Interviewer: What chemical problem does this site pose?

Designer: The target, a DUF2442 domain-containing protein from Sulfobacillus, mixes acidic side chains with arginines and hydrophobic patches, so an antibody Fv must accommodate all of them at close range. Every structure and binding outcome here is computed from modelled interfaces, not measured.

Interviewer: Numbering runs sequentially along each chain.

The target sequence is: MHPPTRRIQRVFPIYPTYLLLEFDTGEYRIADFSAEVERGGKLFEPLKQWAFFRQVQVDEDQISIVWPNGLDVDPGVLYVESKPITIRQLMES

The starting Fv is: VH: QVQLVQSGAEVKKPGASVKVSCKASGYTLYFAIMHWVRQAPGQRPEWMGWINVKRGITKYSQKFQDRVNLTRDTSASTVFMELINLRFEDTAIYYCIRSRKNRPWGQGTLVTVSS VL: EIVLTQSPLSLPVTLGQPASISCRSSQDVIDAGGNSYLNWFQQRPGQSPRRLIYKASNRASGVPDRFSGSGSGTDFTLRISRVEAEDIGVYYCMQDVYYPLTFGQGTRLEIK

Here is the predicted structure of the unmutated complex.
Amino acid sequence: MHPPTRRIQRVFPIYPTYLLLEFDTGEYRIADFSAEVERGGKLFEPLKQWAFFRQVQVDEDQISIVWPNGLDVDPGVLYVESKPITIRQLMES
Amino acid sequence: QVQLVQSGAEVKKPGASVKVSCKASGYTLYFAIMHWVRQAPGQRPEWMGWINVKRGITKYSQKFQDRVNLTRDTSASTVFMELINLRFEDTAIYYCIRSRKNRPWGQGTLVTVSS
Amino acid sequence: EIVLTQSPLSLPVTLGQPASISCRSSQDVIDAGGNSYLNWFQQRPGQSPRRLIYKASNRASGVPDRFSGSGSGTDFTLRISRVEAEDIGVYYCMQDVYYPLTFGQGTRLEIK
Repeated sequence: MHPPTRRIQRVFPIYPTYLLLEFDTGEYRIADFSAEVERGGKLFEPLKQWAFFRQVQVDEDQISIVWPNGLDVDPGVLYVESKPITIRQLMES
Repeated sequence: QVQLVQSGAEVKKPGASVKVSCKASGYTLYFAIMHWVRQAPGQRPEWMGWINVKRGITKYSQKFQDRVNLTRDTSASTVFMELINLRFEDTAIYYCIRSRKNRPWGQGTLVTVSS
Repeated sequence: EIVLTQSPLSLPVTLGQPASISCRSSQDVIDAGGNSYLNWFQQRPGQSPRRLIYKASNRASGVPDRFSGSGSGTDFTLRISRVEAEDIGVYYCMQDVYYPLTFGQGTRLEIK
């Protein structure tokens, strides 16, 4: 069996706590971080500030995302926690 | 810096079980997938499985699925690997590995199965 | 599962000379994005492995430029342009495109 590994190609932060994720398959998905922001704690508290949240980027080895405080997310976790999105949904927002 | 610290070496008899812990410091495991790999003397490293720490969901190598159990304690930033019905062939160093660009490995836990 | 076959399994070299290690996979190790996520690890005596090369040809941070990787699909090569004493150890290729993740047999580099 060949379960695929997954990788993040691009990430686009969407105010206030959403990420649009482009996977290496070309699939787009939306991840909602509002629960993690509400949970708080030392690593998650900076995510409450849009100026910090929007600094997310794909890590240098092109596997997944990271924020400036070193918080990162495994791409398999991102896939499970995100929802697929369609062209119409993108155009209507 | 992410550091993965594993429990100490174990000596077990055939038929016993072992549970190896792997604790993260300096970082959260909440968004991590944690892998377990073993390396027997003179052999290549062998992937045993992974655990999605947030969900508790696991994936096991076919070779080990009847004998390995991966668990976590999110409050303690710790994951565990349990291997049951130990055989002499299970003598190996067992490693936990966090997925990220550098793929940090724990220091390893020697498990010796001896009568 | 994907089998990785390394050659040679034992590699005695003279200090300052080049070394070359081959890794062949039983199937293409190309992900959906067209990248070969073939890694090379170095395991020095008594240490945990460390990554030298990722994505077939990219050096990991802090790895000397005498190490280079090449290849794609099924055939991959690790080269050391001039072997130094600290390069003694075992070298493994590893693919992380498909589960189960698999390693090569290892190549033991020794100074002769």

What happens with heavy-chain Y27H/I33H plus light-chain Y37E?

Designer: This candidate is predicted to bind worse. Heavy-chain H27 still only grazes the target, while H33 adds contact with target G76. Light-chain E37 forms a salt bridge with target R7 but gives up the tyrosine's packing there and its hydrogen bond to the Q62 backbone. No single swap can be blamed.

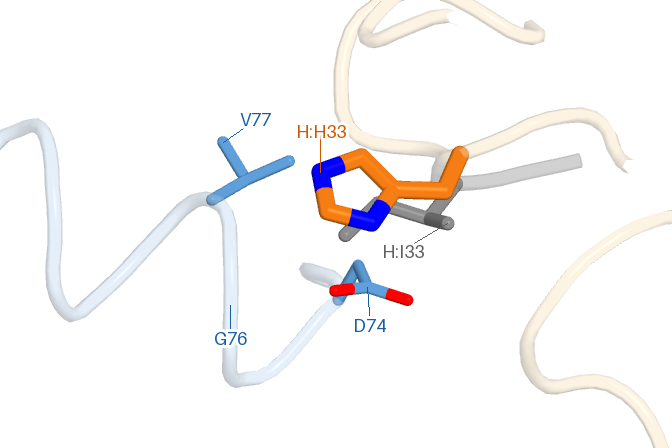
Heavy-chain I33H beside target D74, G76 and V77, with the old side chain gray, the new one orange and target residues blue. Only one of the repeated predictions is pictured each time, with dashes for its possible hydrogen bonds; the text goes by what most predictions agree on, which may be fewer bonds.

Interviewer: And heavy-chain K59F with light-chain Q27L/P100F?

Designer: Predicted binding is about the same. Both phenylalanines reach target H2, and the leucine makes no lasting contact. Light-chain salt bridges to target D61 and R7 disappear, perhaps offsetting the gain.

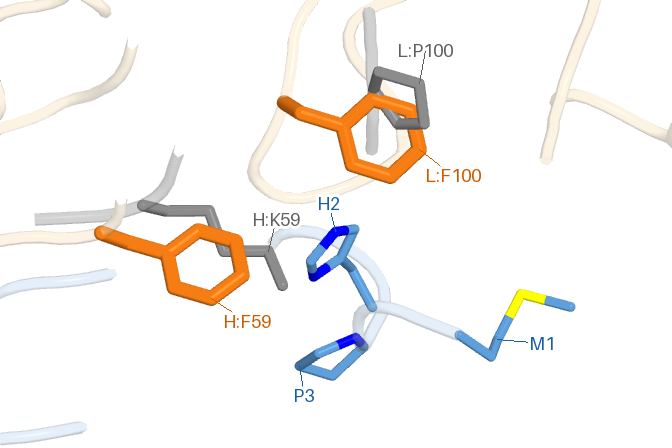
Heavy-chain K59F and light-chain P100F with target M1, H2 and P3.

Interviewer: What about heavy-chain Y30I, in CDR-H1?

Designer: It makes little predicted difference. Isoleucine loses target R39 but still rests against F44, suggesting that hydrophobic contact matters more than the ring itself.

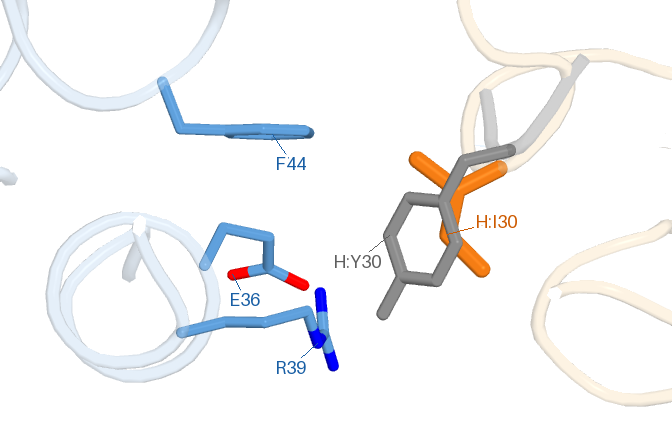
Heavy-chain Y30I with target E36, R39 and F44.

Interviewer: How about heavy-chain F31N with light-chain K55R/Y99V?

Designer: It is predicted to bind far worse, and no reliable docked arrangement emerges. Heavy-chain F31 normally nestles among target F33, F44, L71 and V73, which would plausibly suit polar asparagine poorly. The light-chain swaps also alter residues contacting target Q62 and T5, so the cause is uncertain.

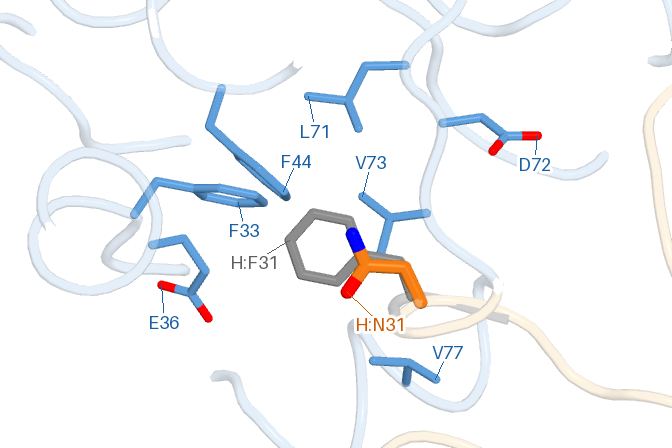
Heavy-chain F31N with target residues including F33, F44, L71 and V73.

Interviewer: And heavy-chain Y30E/F31I with light-chain K55S?

Designer: Again the candidate is predicted to bind far worse, with no trustworthy placement. Glutamate brings charge to a position that touched target F44, isoleucine branches close to the backbone, and serine shortens the side chain that reached target Q62. Any could contribute.

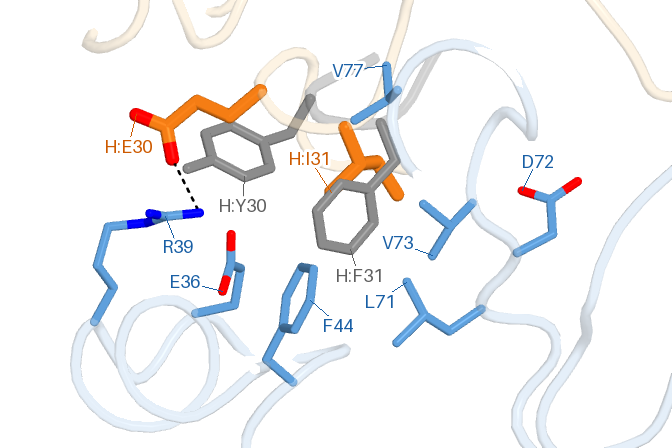
Heavy-chain Y30E/F31I with target residues including E36, R39, F44 and V73.

Interviewer: What do heavy-chain A32L/K59L and light-chain Y99L do?

Designer: Together they are predicted to bind worse. The heavy-chain leucines hardly engage the target, while light-chain L99 keeps target T5 and adds H2. Heavy-chain T28 and Y30 lose target L43 and F44, possibly the costlier change.

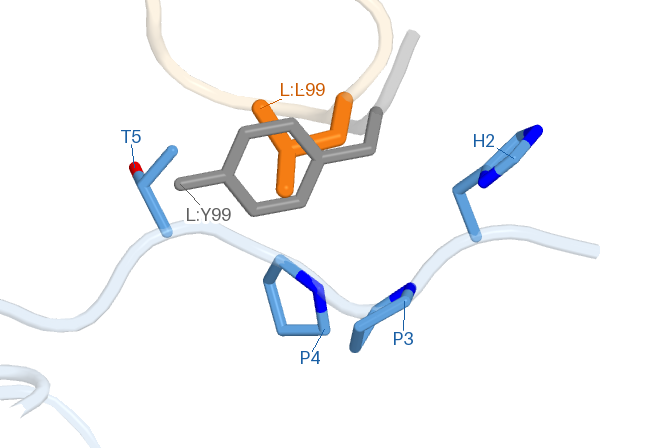
Light-chain Y99L with target H2, P3, P4 and T5.

Interviewer: What about heavy-chain Y30Q?

Designer: This one is predicted to bind worse. Glutamine loses target R39 and only brushes F44, and neighbouring binder residues lose target L43 and L71. Since isoleucine is tolerated, the position seems to want a hydrophobic surface.

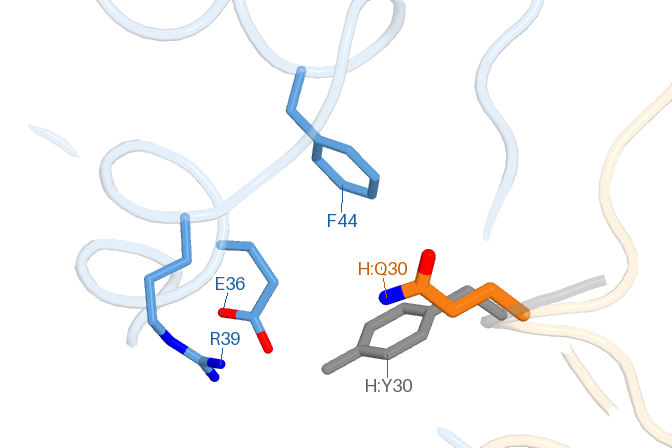
Heavy-chain Y30Q with target E36, R39 and F44.

Interviewer: And heavy-chain K54M, in CDR-H2?

Designer: Predicted binding holds about level. Methionine still lies against target E81 but cannot form lysine's salt bridges with E36 and E81. The binder shifts and gains polar contacts with target E36 and D74, which may compensate.

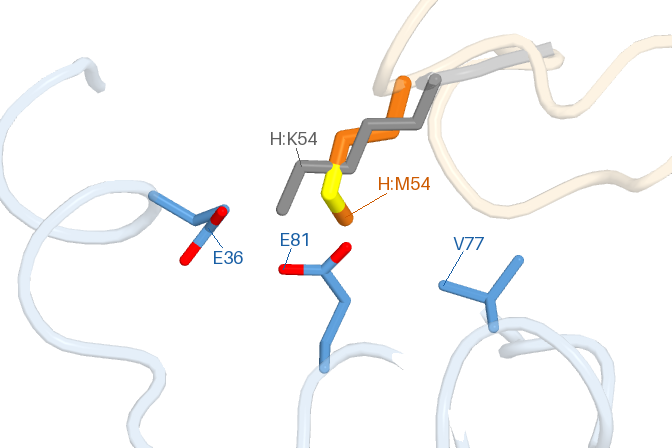
Heavy-chain K54M with target E36, V77 and E81.

Interviewer: How does heavy-chain S99R, in CDR-H3, fare?

Designer: It is predicted to bind better and becomes the best design so far. Serine scarcely reaches target D74, whereas arginine extends to T5. Heavy-chain R98 and R103 also gain salt bridges with target D74 and D72, so the benefit may come from a better seating of the loop against these acids.

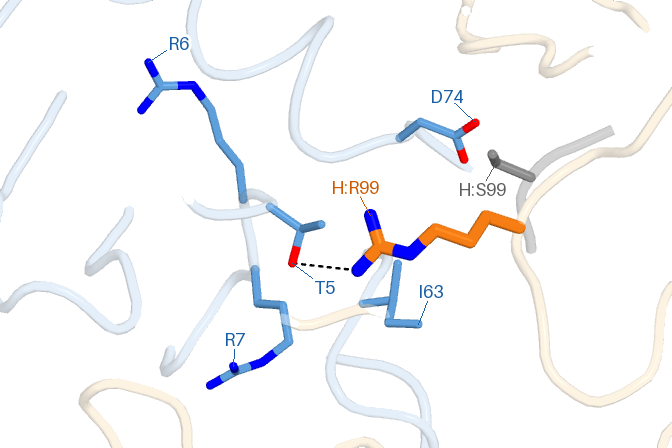
Heavy-chain S99R with target T5, R6, R7, I63 and D74.

Interviewer: On that background, what about light-chain D96A, in CDR-L3?

Designer: The candidate is predicted to bind worse. The backbone hydrogen bond to target T5 survives, but the binder moves, and heavy-chain R98 and R99 lose their contacts with target D74 and T5. Aspartate may help position the loops indirectly.

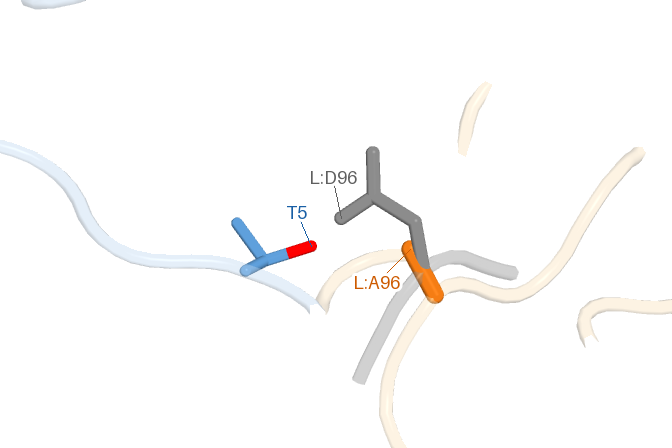
Light-chain D96A near target T5, with the old binder laid onto the new pose.

Interviewer: And light-chain Y37R, in CDR-L1?

Designer: It is predicted to bind better, so it is carried forward. Like tyrosine, arginine lies against target R7 and hydrogen-bonds to the D61 backbone, but it adds a salt bridge with D61 and a hydrogen bond to Q62. Heavy-chain R99 also pairs with target D74. These gains apparently outweigh the like charge of target R7.

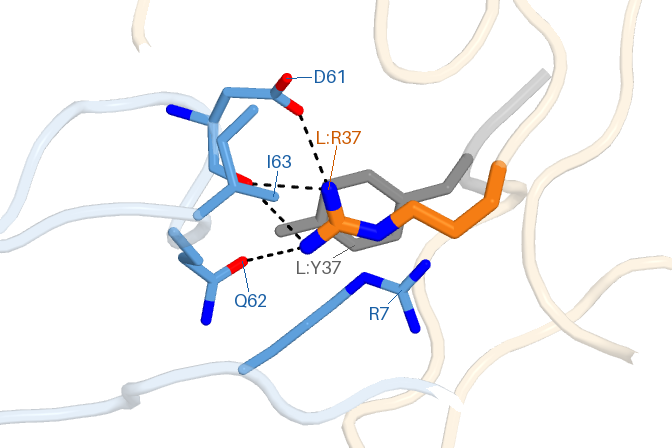
Light-chain Y37R with target R7, D61, Q62 and I63.

Interviewer: What happens with heavy-chain N52D?

Designer: It is predicted to bind worse. Asparagine skims target G76, V77 and V80, and aspartate only V77. Such faint contacts explain little, though negative charge may be unwelcome beside this acid-flanked hydrophobic patch.

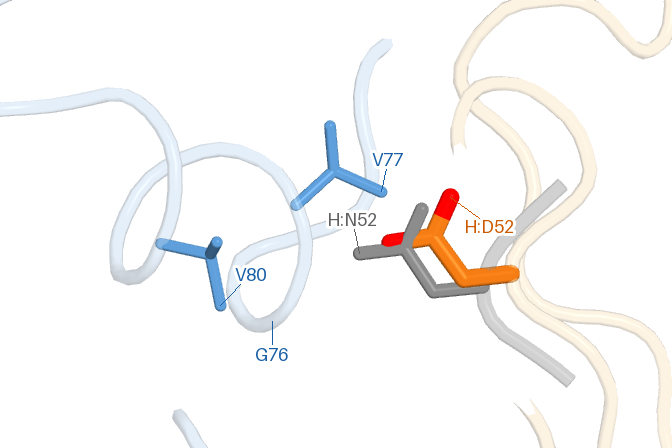
Heavy-chain N52D with target G76, V77 and V80.

Interviewer: And light-chain Y54L, in the framework?

Designer: The prediction is essentially unchanged. Leucine keeps contact with target D61 and loses E60, so the ring appears dispensable.

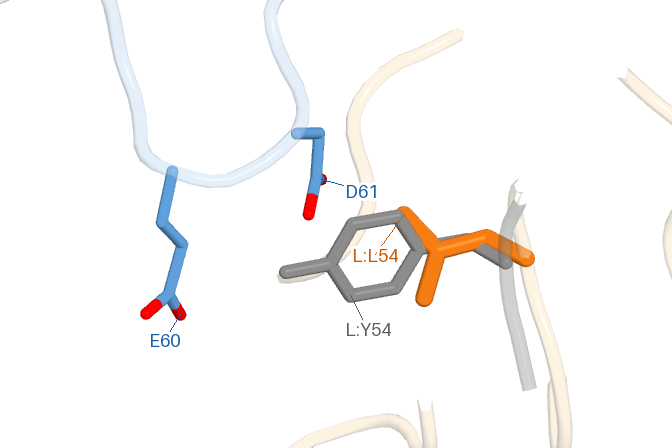
Light-chain Y54L with target E60 and D61.

Interviewer: What about light-chain Y99W?

Designer: It is predicted to bind about as well. Tryptophan keeps target T5, trades P4 for P3, and gains hydrogen bonds through its backbone to H2 and P3. Extra contacts near the target's terminus bring no evident benefit.

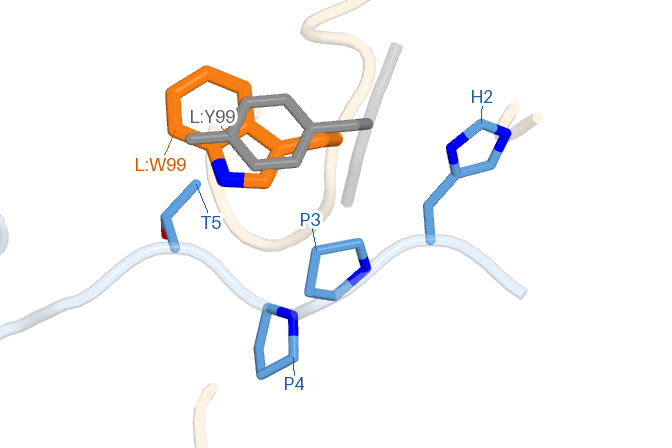
Light-chain Y99W with target H2, P3, P4 and T5.

Interviewer: How about heavy-chain Y27P/R100F with light-chain D96Y?

Designer: That candidate is predicted to bind far worse. Proline touches target L43 instead of G70, phenylalanine forfeits the salt bridge with target D72, and light-chain Y96 loses the backbone hydrogen bonds to target T5 and R7. Heavy-chain R99 loses contacts too. The damage may be shared.

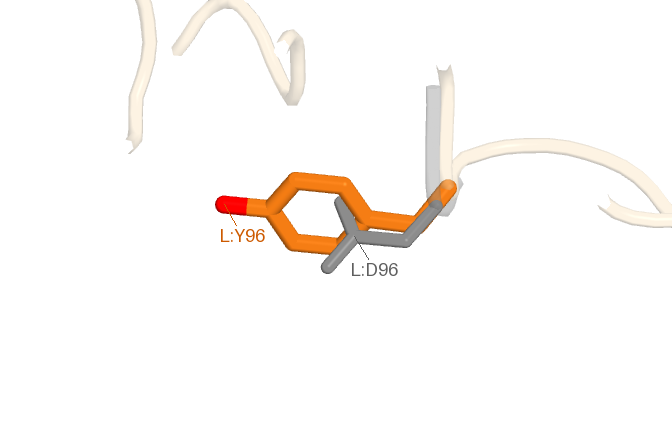
Light-chain D96Y, with the old binder laid onto the new pose and no target residue close enough to draw.

Interviewer: And heavy-chain T28F?

Designer: Predicted binding stays much the same. Threonine sits against target L43, while phenylalanine merely grazes R39, suggesting that this position contributes little.

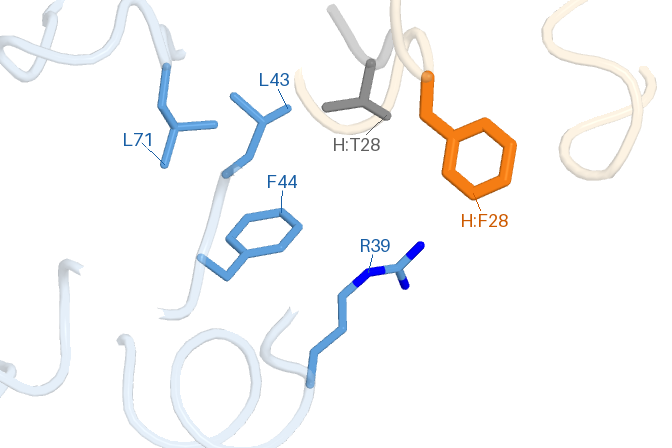
Heavy-chain T28F with target R39, L43, F44 and L71.

Interviewer: What comes of heavy-chain F31L/I57L with light-chain D31S?

Designer: The combination is predicted to bind better and becomes the best design so far. Heavy-chain L31 loses target F33, E36 and L71 but keeps F44, V73 and the backbone hydrogen bond with D74. Heavy-chain L57 still meets target V80. Light-chain S31 keeps target R7 while removing a negative charge near D24. That relief is a plausible reason, but no swap is isolated.

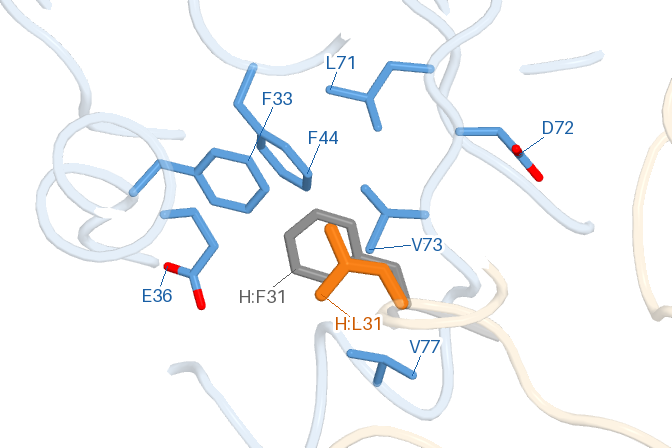
Heavy-chain F31L with target residues including F33, F44, L71 and V73.

Interviewer: And heavy-chain K54R with light-chain Y54H/V97L?

Designer: This candidate is predicted to bind far worse. Arginine preserves the salt bridges with target E36 and E81. Histidine exchanges contact with target E60 for hydrogen bonds to R7 and the D61 backbone, and leucine loses a hydrogen bond to target T5. CDR-L1 also loses contacts with target R7, D24 and Q62, though these changes don't fully explain so large a drop.

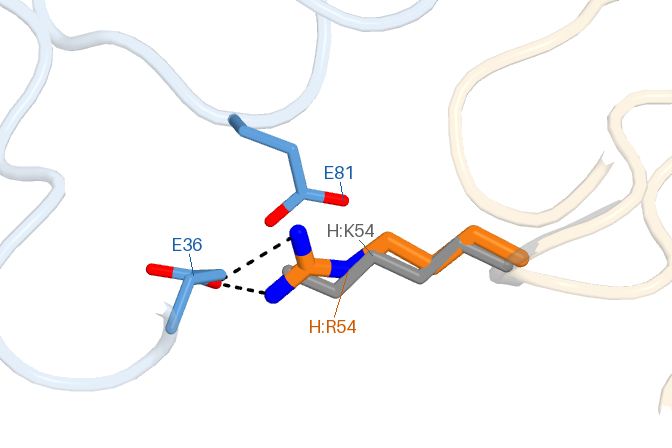
Heavy-chain K54R with target E36 and E81.

Interviewer: Which design is best overall?

Designer: The one carrying heavy-chain F31L/I57L/S99R and light-chain D31S/Y37R. It is predicted to bind far better than the start, with a confidently modelled interface.

Its sequence is: VH: QVQLVQSGAEVKKPGASVKVSCKASGYTLYLAIMHWVRQAPGQRPEWMGWINVKRGLTKYSQKFQDRVNLTRDTSASTVFMELINLRFEDTAIYYCIRRRKNRPWGQGTLVTVSS VL: EIVLTQSPLSLPVTLGQPASISCRSSQDVISAGGNSRLNWFQQRPGQSPRRLIYKASNRASGVPDRFSGSGSGTDFTLRISRVEAEDIGVYYCMQDVYYPLTFGQGTRLEIK

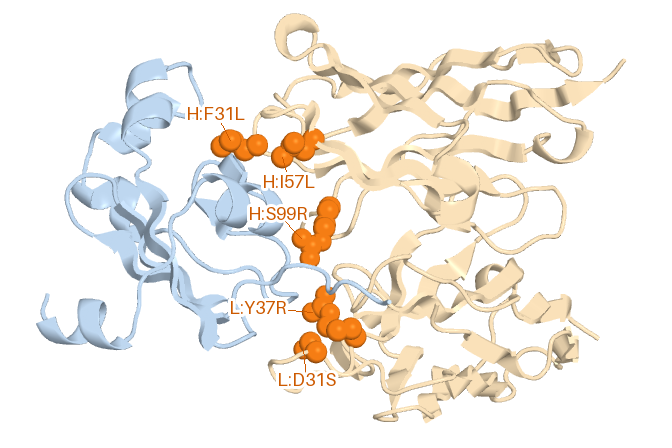
The final complex, with the target pale blue, the binder pale orange and side chains that differ from the start as orange spheres.

Interviewer: What does this target want from a binder?

Designer: The predictions favor well-placed positive charge: arginines at heavy-chain 98 to 100 facing target D72 and D74, and at light-chain 37 facing D61. Heavy-chain K54 and R55 meet target E81, although methionine can replace the lysine.

They also favor hydrophobic side chains at heavy-chain 30 and 31, beside target F44 and V73: tyrosine or isoleucine at the former, leucine or phenylalanine at the latter. Light-chain 96 to 99 hold the target's N-terminal segment, largely through backbone hydrogen bonds, with aspartate preferred at 96.

The modelled results argue against glutamine at heavy-chain 30, aspartate at heavy-chain 52 and, less certainly, an acid at light-chain 31 beside target D24. Added aromatic bulk at the interface's edges brings no predicted gain.